# Shaping a helical minibinder against a Bacteroidota sulfatase domain protein

A phenylalanine on a loop of the target lay against both helices of a 67-residue minibinder. That target was a sulfatase N-terminal domain-containing protein from Bacteroidota, and the sequence here may represent just one domain of it.

Target sequence: MHGNKNVLASQGELKLKAEQLKKAYQKLSAAPYTAKYQREYFESFPNSFVLFNNLFGYSSQASIGKGFNPGPLYNEAQSYVNSFFNLNLIDTVEYYNRIIDIGINGKWYADGVNYFKNGMELKIKKDIDVFVKLLSKRSDSEVKSFWFFYFDGPHPSNAIPSEFDGIITTSPKMYSIIEMAHKEVLK

Starting binder sequence: MRELSEEEAEELAELLKAYYRRVNFLERQIRRSRSEKTAEKLREELEAFKEQAREFLRKRFGYELPR

A model of the two together, with the target as the first chain:
């Protein structure tokens, strides 16, 4: 059965996902260097921006329904997101593709999303060539939305990081998309 | 404030923690803004959030947020 992975889960499904992630978090916290527990945490961690924000932020459903509905893990977001970025026994390609999947169609919001952006920025600056290769396999629209999310925030830089300068020659199309996304954030 | 069940009181406590966490975070971002345009946009977002929270907590729990 193949569903659209960006489809918003029901409230009951959201609570189930939160409980699954909490259980995986508890095991990982007790033994953080255990490959099985890192794998279980990775597999339980959200795989799209909408699910991420529904667990750790103020969900779009709550905004649409009017009112004040933080996600079930909103208050624990920092520790859960930091634990994701501390994973070091997951295949790098698989791990970075998850970061990309969460960033696609993302937007800056306070709190949990901000913690995710901080961790993501560090990984991208460390391994920019790997991220460019992986993003080159996505649609241009998805790639632009990812770079928009990278630059989004209350304090957007006026400059594209110098760590990205090599992309000008190795993948000029990617750099053009980066420039378009950056310009759009600054509007 | 009306009488709350144990479950309602626990829910309210978690919502208040989330409320002040988000308020404090947004206030910090406003103070750090280098652009008045960004600061004003964040102030508008913060005030809208506060009003939504105030209405929700009043209707759901009979709880009145302080100023």

All structures and binding outcomes described here were computed, not measured.

The phenylalanine was target F68. Binder helix 1 ran across the site from target N75, past Y58 and D111, to H155, with helix 2 alongside. Each candidate was made from the current lead, initially the starting binder, and compared with it.

## 1. L26Y

Binder L26, in helix 1, rested against target A110. It was changed to tyrosine, and the predicted outcome for binding was an improvement, so L26Y was kept. Y26 still touched only A110. A flat ring may have covered that small side chain better, but the contacts alone did not explain the gain.

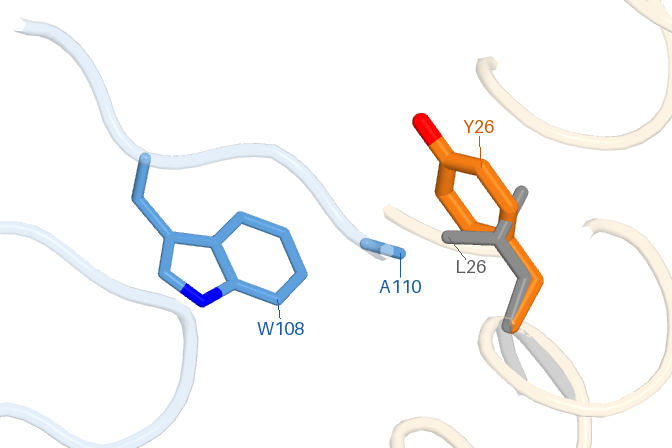
L26Y beside target W108 and A110, with the old side chain gray, the new one orange and target residues blue. Only one of the repeated predictions is pictured each time, with dashes for its possible hydrogen bonds; some don't hold up in repeat predictions, and the text doesn't count them.

## 2. Y19T+L42Y

Binder Y19 in helix 1 touched target F68, and binder L42 in helix 2 met target P154. Y19T+L42Y was predicted to be highly unfavorable for binding. The candidate could not be placed reliably on the target. Losing an aromatic partner for F68 or crowding P154 could have been responsible.

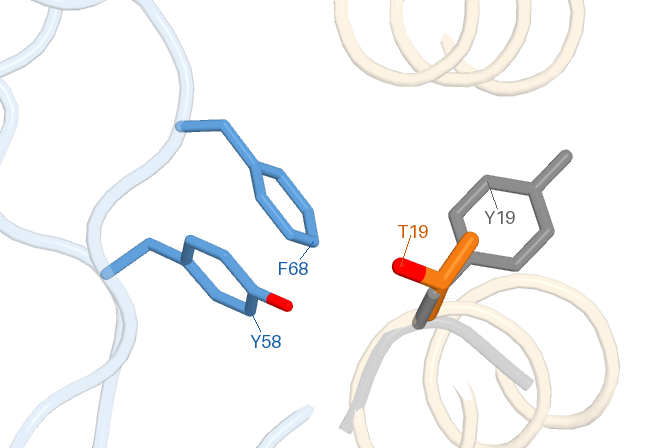
Y19T near target Y58 and F68, with the candidate laid onto the earlier design's pose.

## 3. R22I+L57M

Binder R22 in helix 1 lay against target Y58 and formed a salt bridge with target D111, while binder L57 in helix 2 touched target F68. Once R22I+L57M was introduced, the modelled interaction weakened sharply. No dependable bound structure emerged. Isoleucine cannot pair with a carboxylate, which suggested a cause, although L57M may have contributed.

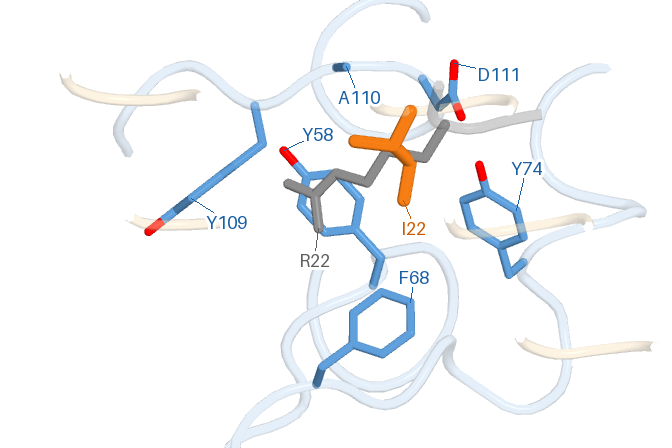
R22I among target Y58, F68, Y74, Y109, A110 and D111.

## 4. E14K+R21I

In helix 1, binder E14 and R21 both hydrogen-bonded to target N75, and R21 also lay along target Y74 and N75. With E14K+R21I, predicted binding improved, and this candidate became the current lead.

Binder K14 hydrogen-bonded to the backbone of target P72 and had a backbone hydrogen bond with N75. Binder I21 kept the packing without arginine's hydrogen bonds, and binder Q52 lost its bond to the target G67 backbone. Lysine may have suited the nearby acidic target E76, and isoleucine the Y74 ring, but neither substitution was tested alone.

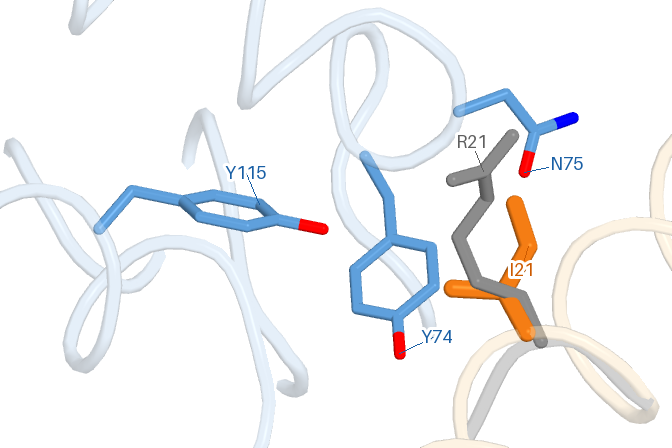
R21I beside target Y74, N75 and Y115.

## 5. K17S+A18V

Binder K17 in helix 1 touched target N75. Its neighbor A18 nestled against target P70 and Y74, with backbone hydrogen bonds to target Y58 and N75. K17S+A18V was unfavorable for computed binding.

S17 hydrogen-bonded to N75, and V18 reached target F68 but lost both backbone bonds. Binder L42 gained target W108, while binder K14, Y19 and F25 lost target P72, F68 and N114, respectively. The bulkier valine may have nudged the helix out of position.

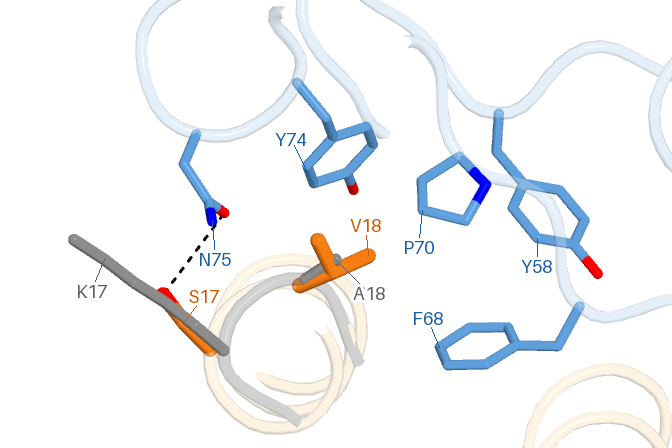
A18V and K17S with target Y58, F68, P70, Y74 and N75.

## 6. R22V+L42F

Binder R22 engaged target Y58 and D111, and binder L42 touched target P154. After R22V+L42F, the predicted interaction became far weaker. The binder's placement was uncertain. As in candidates 2 and 3, a ring at position 42 or a missing salt bridge was a plausible cause.

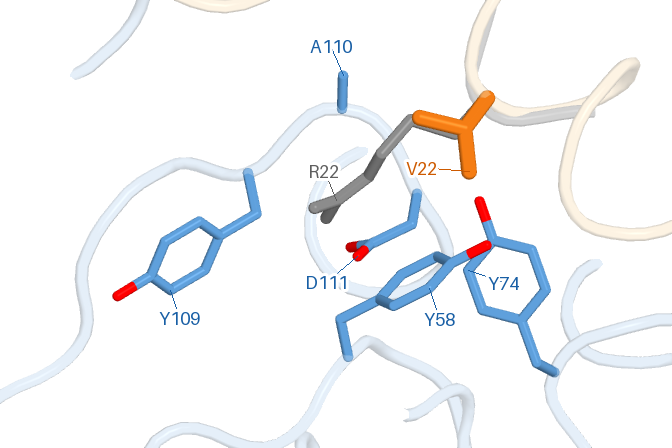
R22V near target Y58, Y74, Y109, A110 and D111, with the candidate superimposed on the earlier design's pose.

## 7. L15I+Q52E

Binder L15 in helix 1 sat against target F68 and P70, and binder Q52 in helix 2 against target G67. The change to L15I+Q52E brought a steep decline in predicted binding. I15 kept both partners, E52 only grazed G67, and binder R32 lost target H155. Altered branching or the new negative charge may have disturbed the fit, though these modest contact changes hardly explained so large a drop.

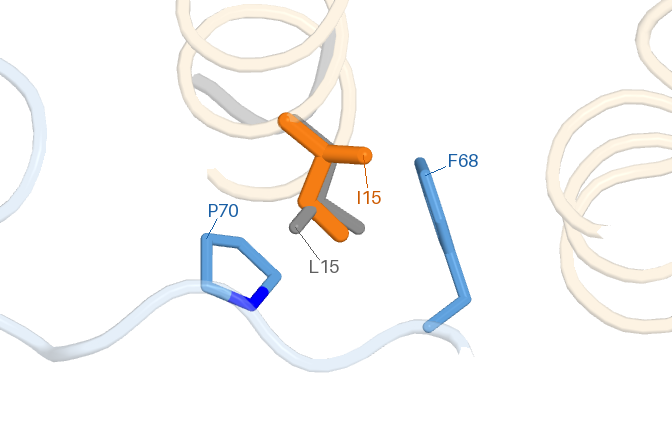
L15I beside target F68 and P70.

## 8. K17F+I21V

Binder K17 and I21 both touched target N75, and I21 also met target Y74. K17F+I21V was strongly unfavorable for modelled binding. Without a trustworthy complex, the reason stayed speculative: phenylalanine may have suited the polar N75 poorly, or valine may have covered too little of Y74.

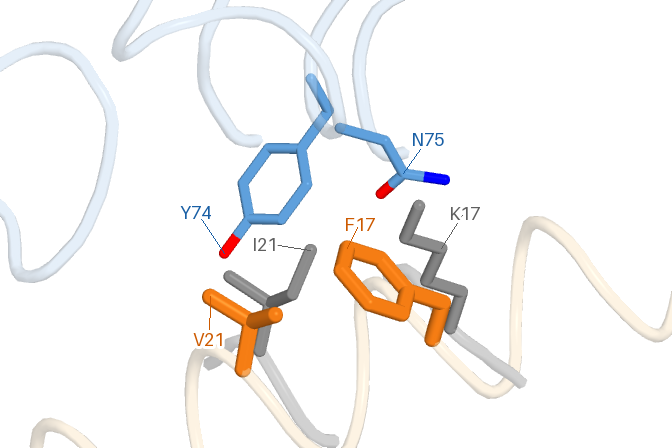
I21V and K17F near target Y74 and N75.

## 9. L15N

Binder L15 offered a nonpolar surface to target F68 and P70. Once L15N was introduced, the computed interaction weakened greatly. N15 retained only P70, and binder K14, A18 and Y19 lost their links to target P72, Y58 and F68, respectively. Binder Q52 picked up target F68, and binder F56 target N69. This lone substitution suggested that a short, polar amide could not replace leucine's hydrophobic packing.

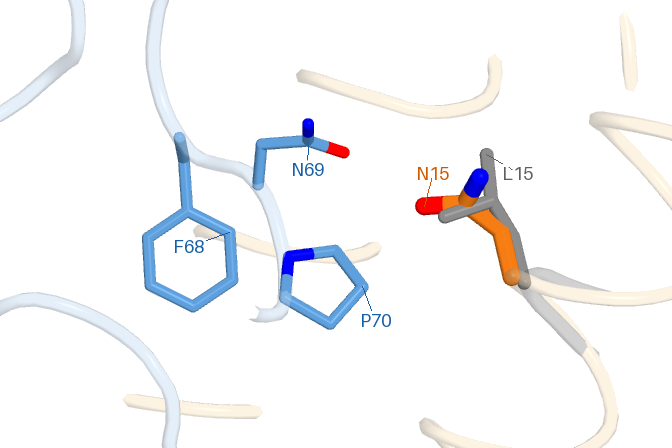
L15N with target F68, N69 and P70.

## 10. I21L+L57F

Binder I21 rested on target Y74 and N75, and binder L57 on target F68. They became leucine and phenylalanine, and the predicted result was a large decline in binding. Both kept their partners, so the contacts offered no explanation. Side-chain shape may have mattered even where hydrophobic character was preserved.

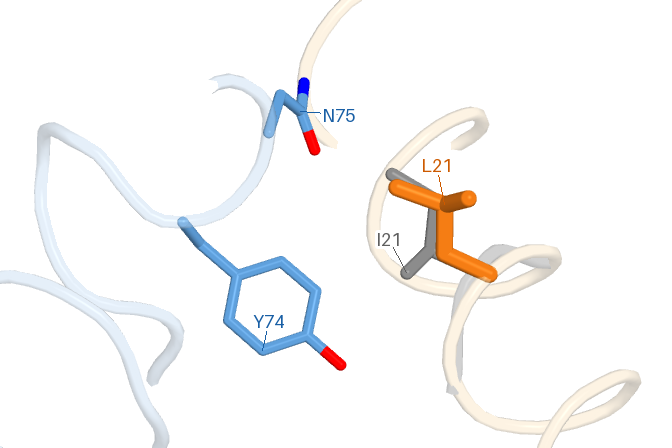
I21L beside target Y74 and N75.

## 11. K14E+Y26I

Binder K14 hydrogen-bonded with target P72 and N75, while binder Y26 covered target A110. K14E+Y26I was predicted to be very unfavorable for binding. E14 bonded to N75 but lost P72 and sat near the like charge of target E76. I26 made no consistent target contact. Both repulsion and lost packing probably contributed, in keeping with candidates 1 and 4.

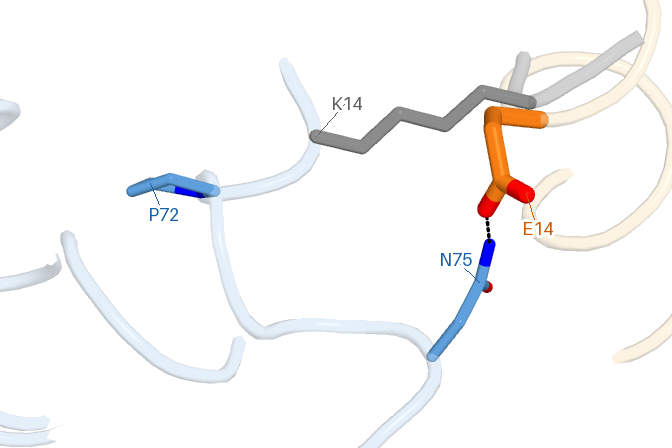
K14E near target P72 and N75.

## 12. A18Y+S33L

Binder A18 sat close to target Y58, P70, Y74 and N75, whereas binder S33, in a loop, merely brushed target H155. With A18Y+S33L in place, the modelled interaction weakened severely. No reliable binding arrangement was found. Tyrosine was probably too large for alanine's space, though an effect of S33L could not be excluded.

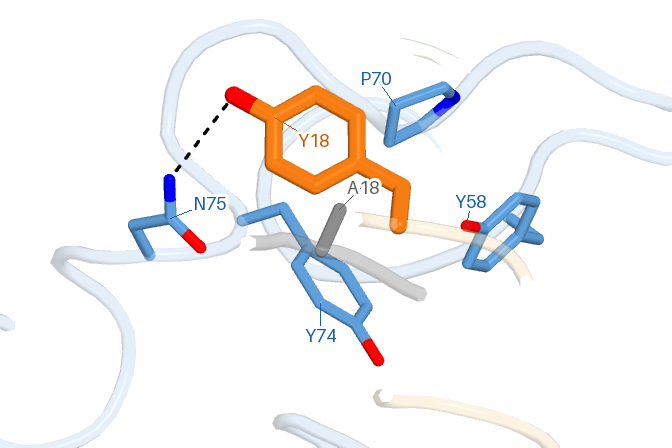
A18Y among target Y58, P70, Y74 and N75.

## 13. K14M+K17F

Binder K14 bonded with target P72 and N75, and binder K17 leaned on N75. Replacing both lysines through K14M+K17F produced a large fall in predicted binding. M14 kept the backbone bond with N75 but lost P72, F17 still touched N75, and binder R32 lost target H155. Removing positive charge near target E76 may also have hurt.

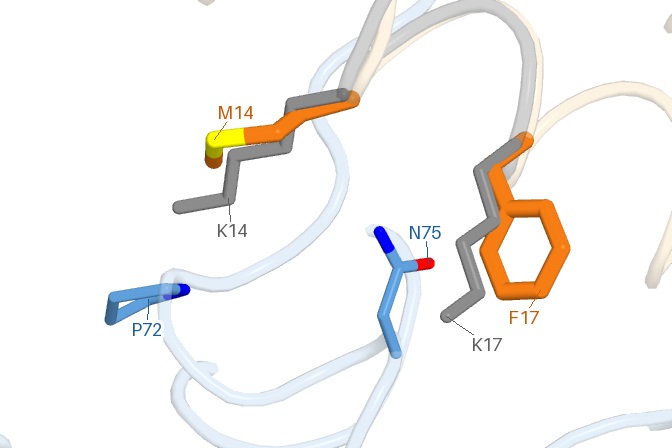
K14M and K17F beside target P72 and N75.

## 14. Y26W+L57P

Binder Y26 touched target A110, and binder L57 target F68. Y26W+L57P was highly unfavorable for computed binding. W26 added target W108, but P57 had no stable target contact. Binder K14, L15 and A18 lost target P72, F68 and Y58, respectively, while binder Q52 and F56 gained target F68 and N69. Proline likely distorted helix 2, leaving the value of tryptophan unresolved.

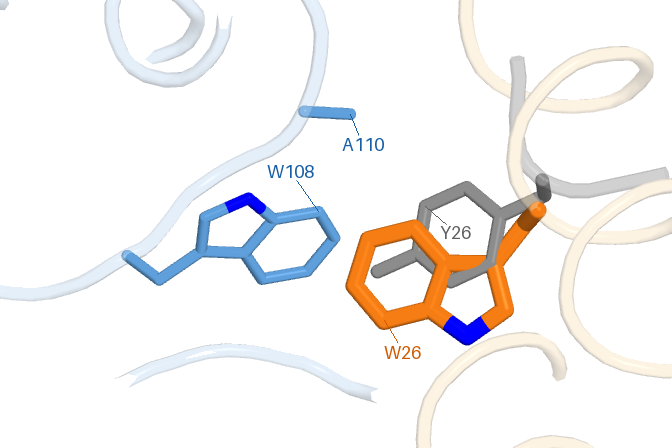
Y26W beside target W108 and A110.

## 15. L15W+Y19W

Binder L15 and Y19 both met target F68, and L15 also touched target P70. Once both became tryptophan, the predicted interaction was much weaker. W15 kept its partners and added target Y58, whereas W19 left F68 and only skimmed Y58. Two bulky rings a helical turn apart may have competed for room.

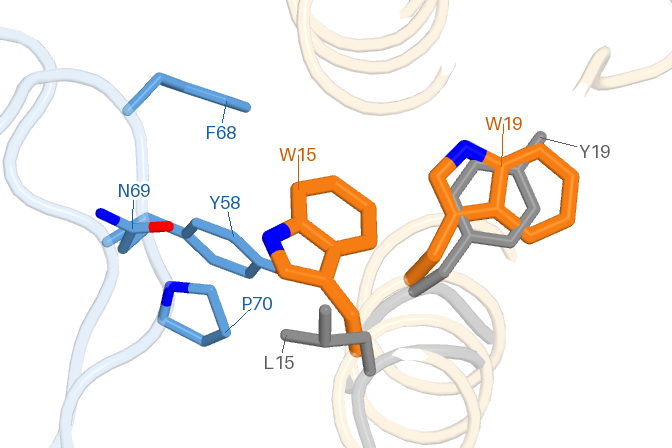
L15W and Y19W with target Y58, F68, N69 and P70.

## 16. Q29E+R32K

Near the end of helix 1, binder Q29 touched target P154 and hydrogen-bonded to target H155, on which binder R32 also rested. The change to Q29E+R32K improved predicted binding, and both substitutions were kept. E29 preserved glutamine's contacts and added target W108, while K32 stayed on H155. A carboxylate may have been a better partner for the histidine, although neither substitution could be credited separately.

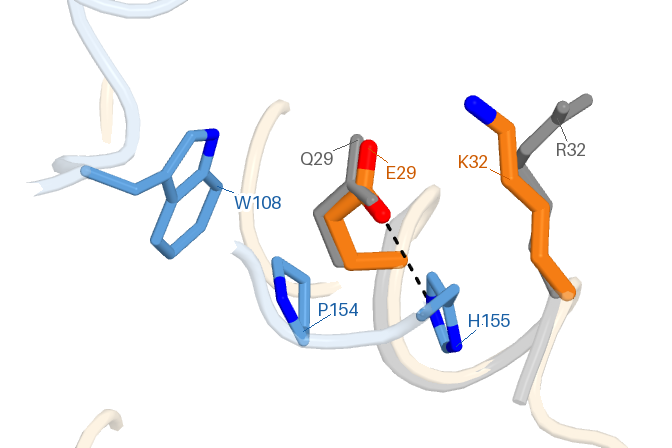
Q29E and R32K near target W108, P154 and H155.

## The final design

The best design overall was candidate 16, carrying E14K+R21I+L26Y+Q29E+R32K. Its predicted binding was far better than that of the starting binder, and its interface was modelled with confidence.

Final binder sequence: MRELSEEEAEELAKLLKAYYIRVNFYEREIRKSRSEKTAEKLREELEAFKEQAREFLRKRFGYELPR

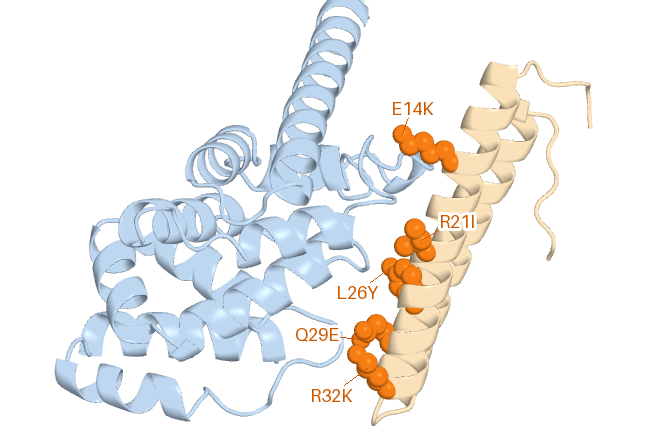
The whole final complex, with the target pale blue, the binder pale orange and side chains that differ from the start as orange spheres.

## What this target wants from a binder

The predictions favored a hydrophobic cradle for target F68, built from binder L15, Y19, F49, A53, F56 and L57, with the most direct evidence for leucine at 15. Along helix 1, they favored a small A18 against target P70 and Y74, isoleucine at 21 on Y74, and arginine at 22 paired with target D111. Aromatic binder F25 and Y26 covered the area around target A110. Polar side chains suited the ends: binder K14 and K17 near target P72 and N75, and binder E29 and K32 at target H155.

The predictions disfavored asparagine at binder position 15, along with candidates that enlarged A18, replaced Y19 or R22, removed the lysines at 14 or 17, put a ring at 42, or placed proline in helix 2. Even candidates with conservative swaps at 15, 21 or 57 fared poorly. Because most substitutions came in pairs, most of these preferences remained inferences about individual positions.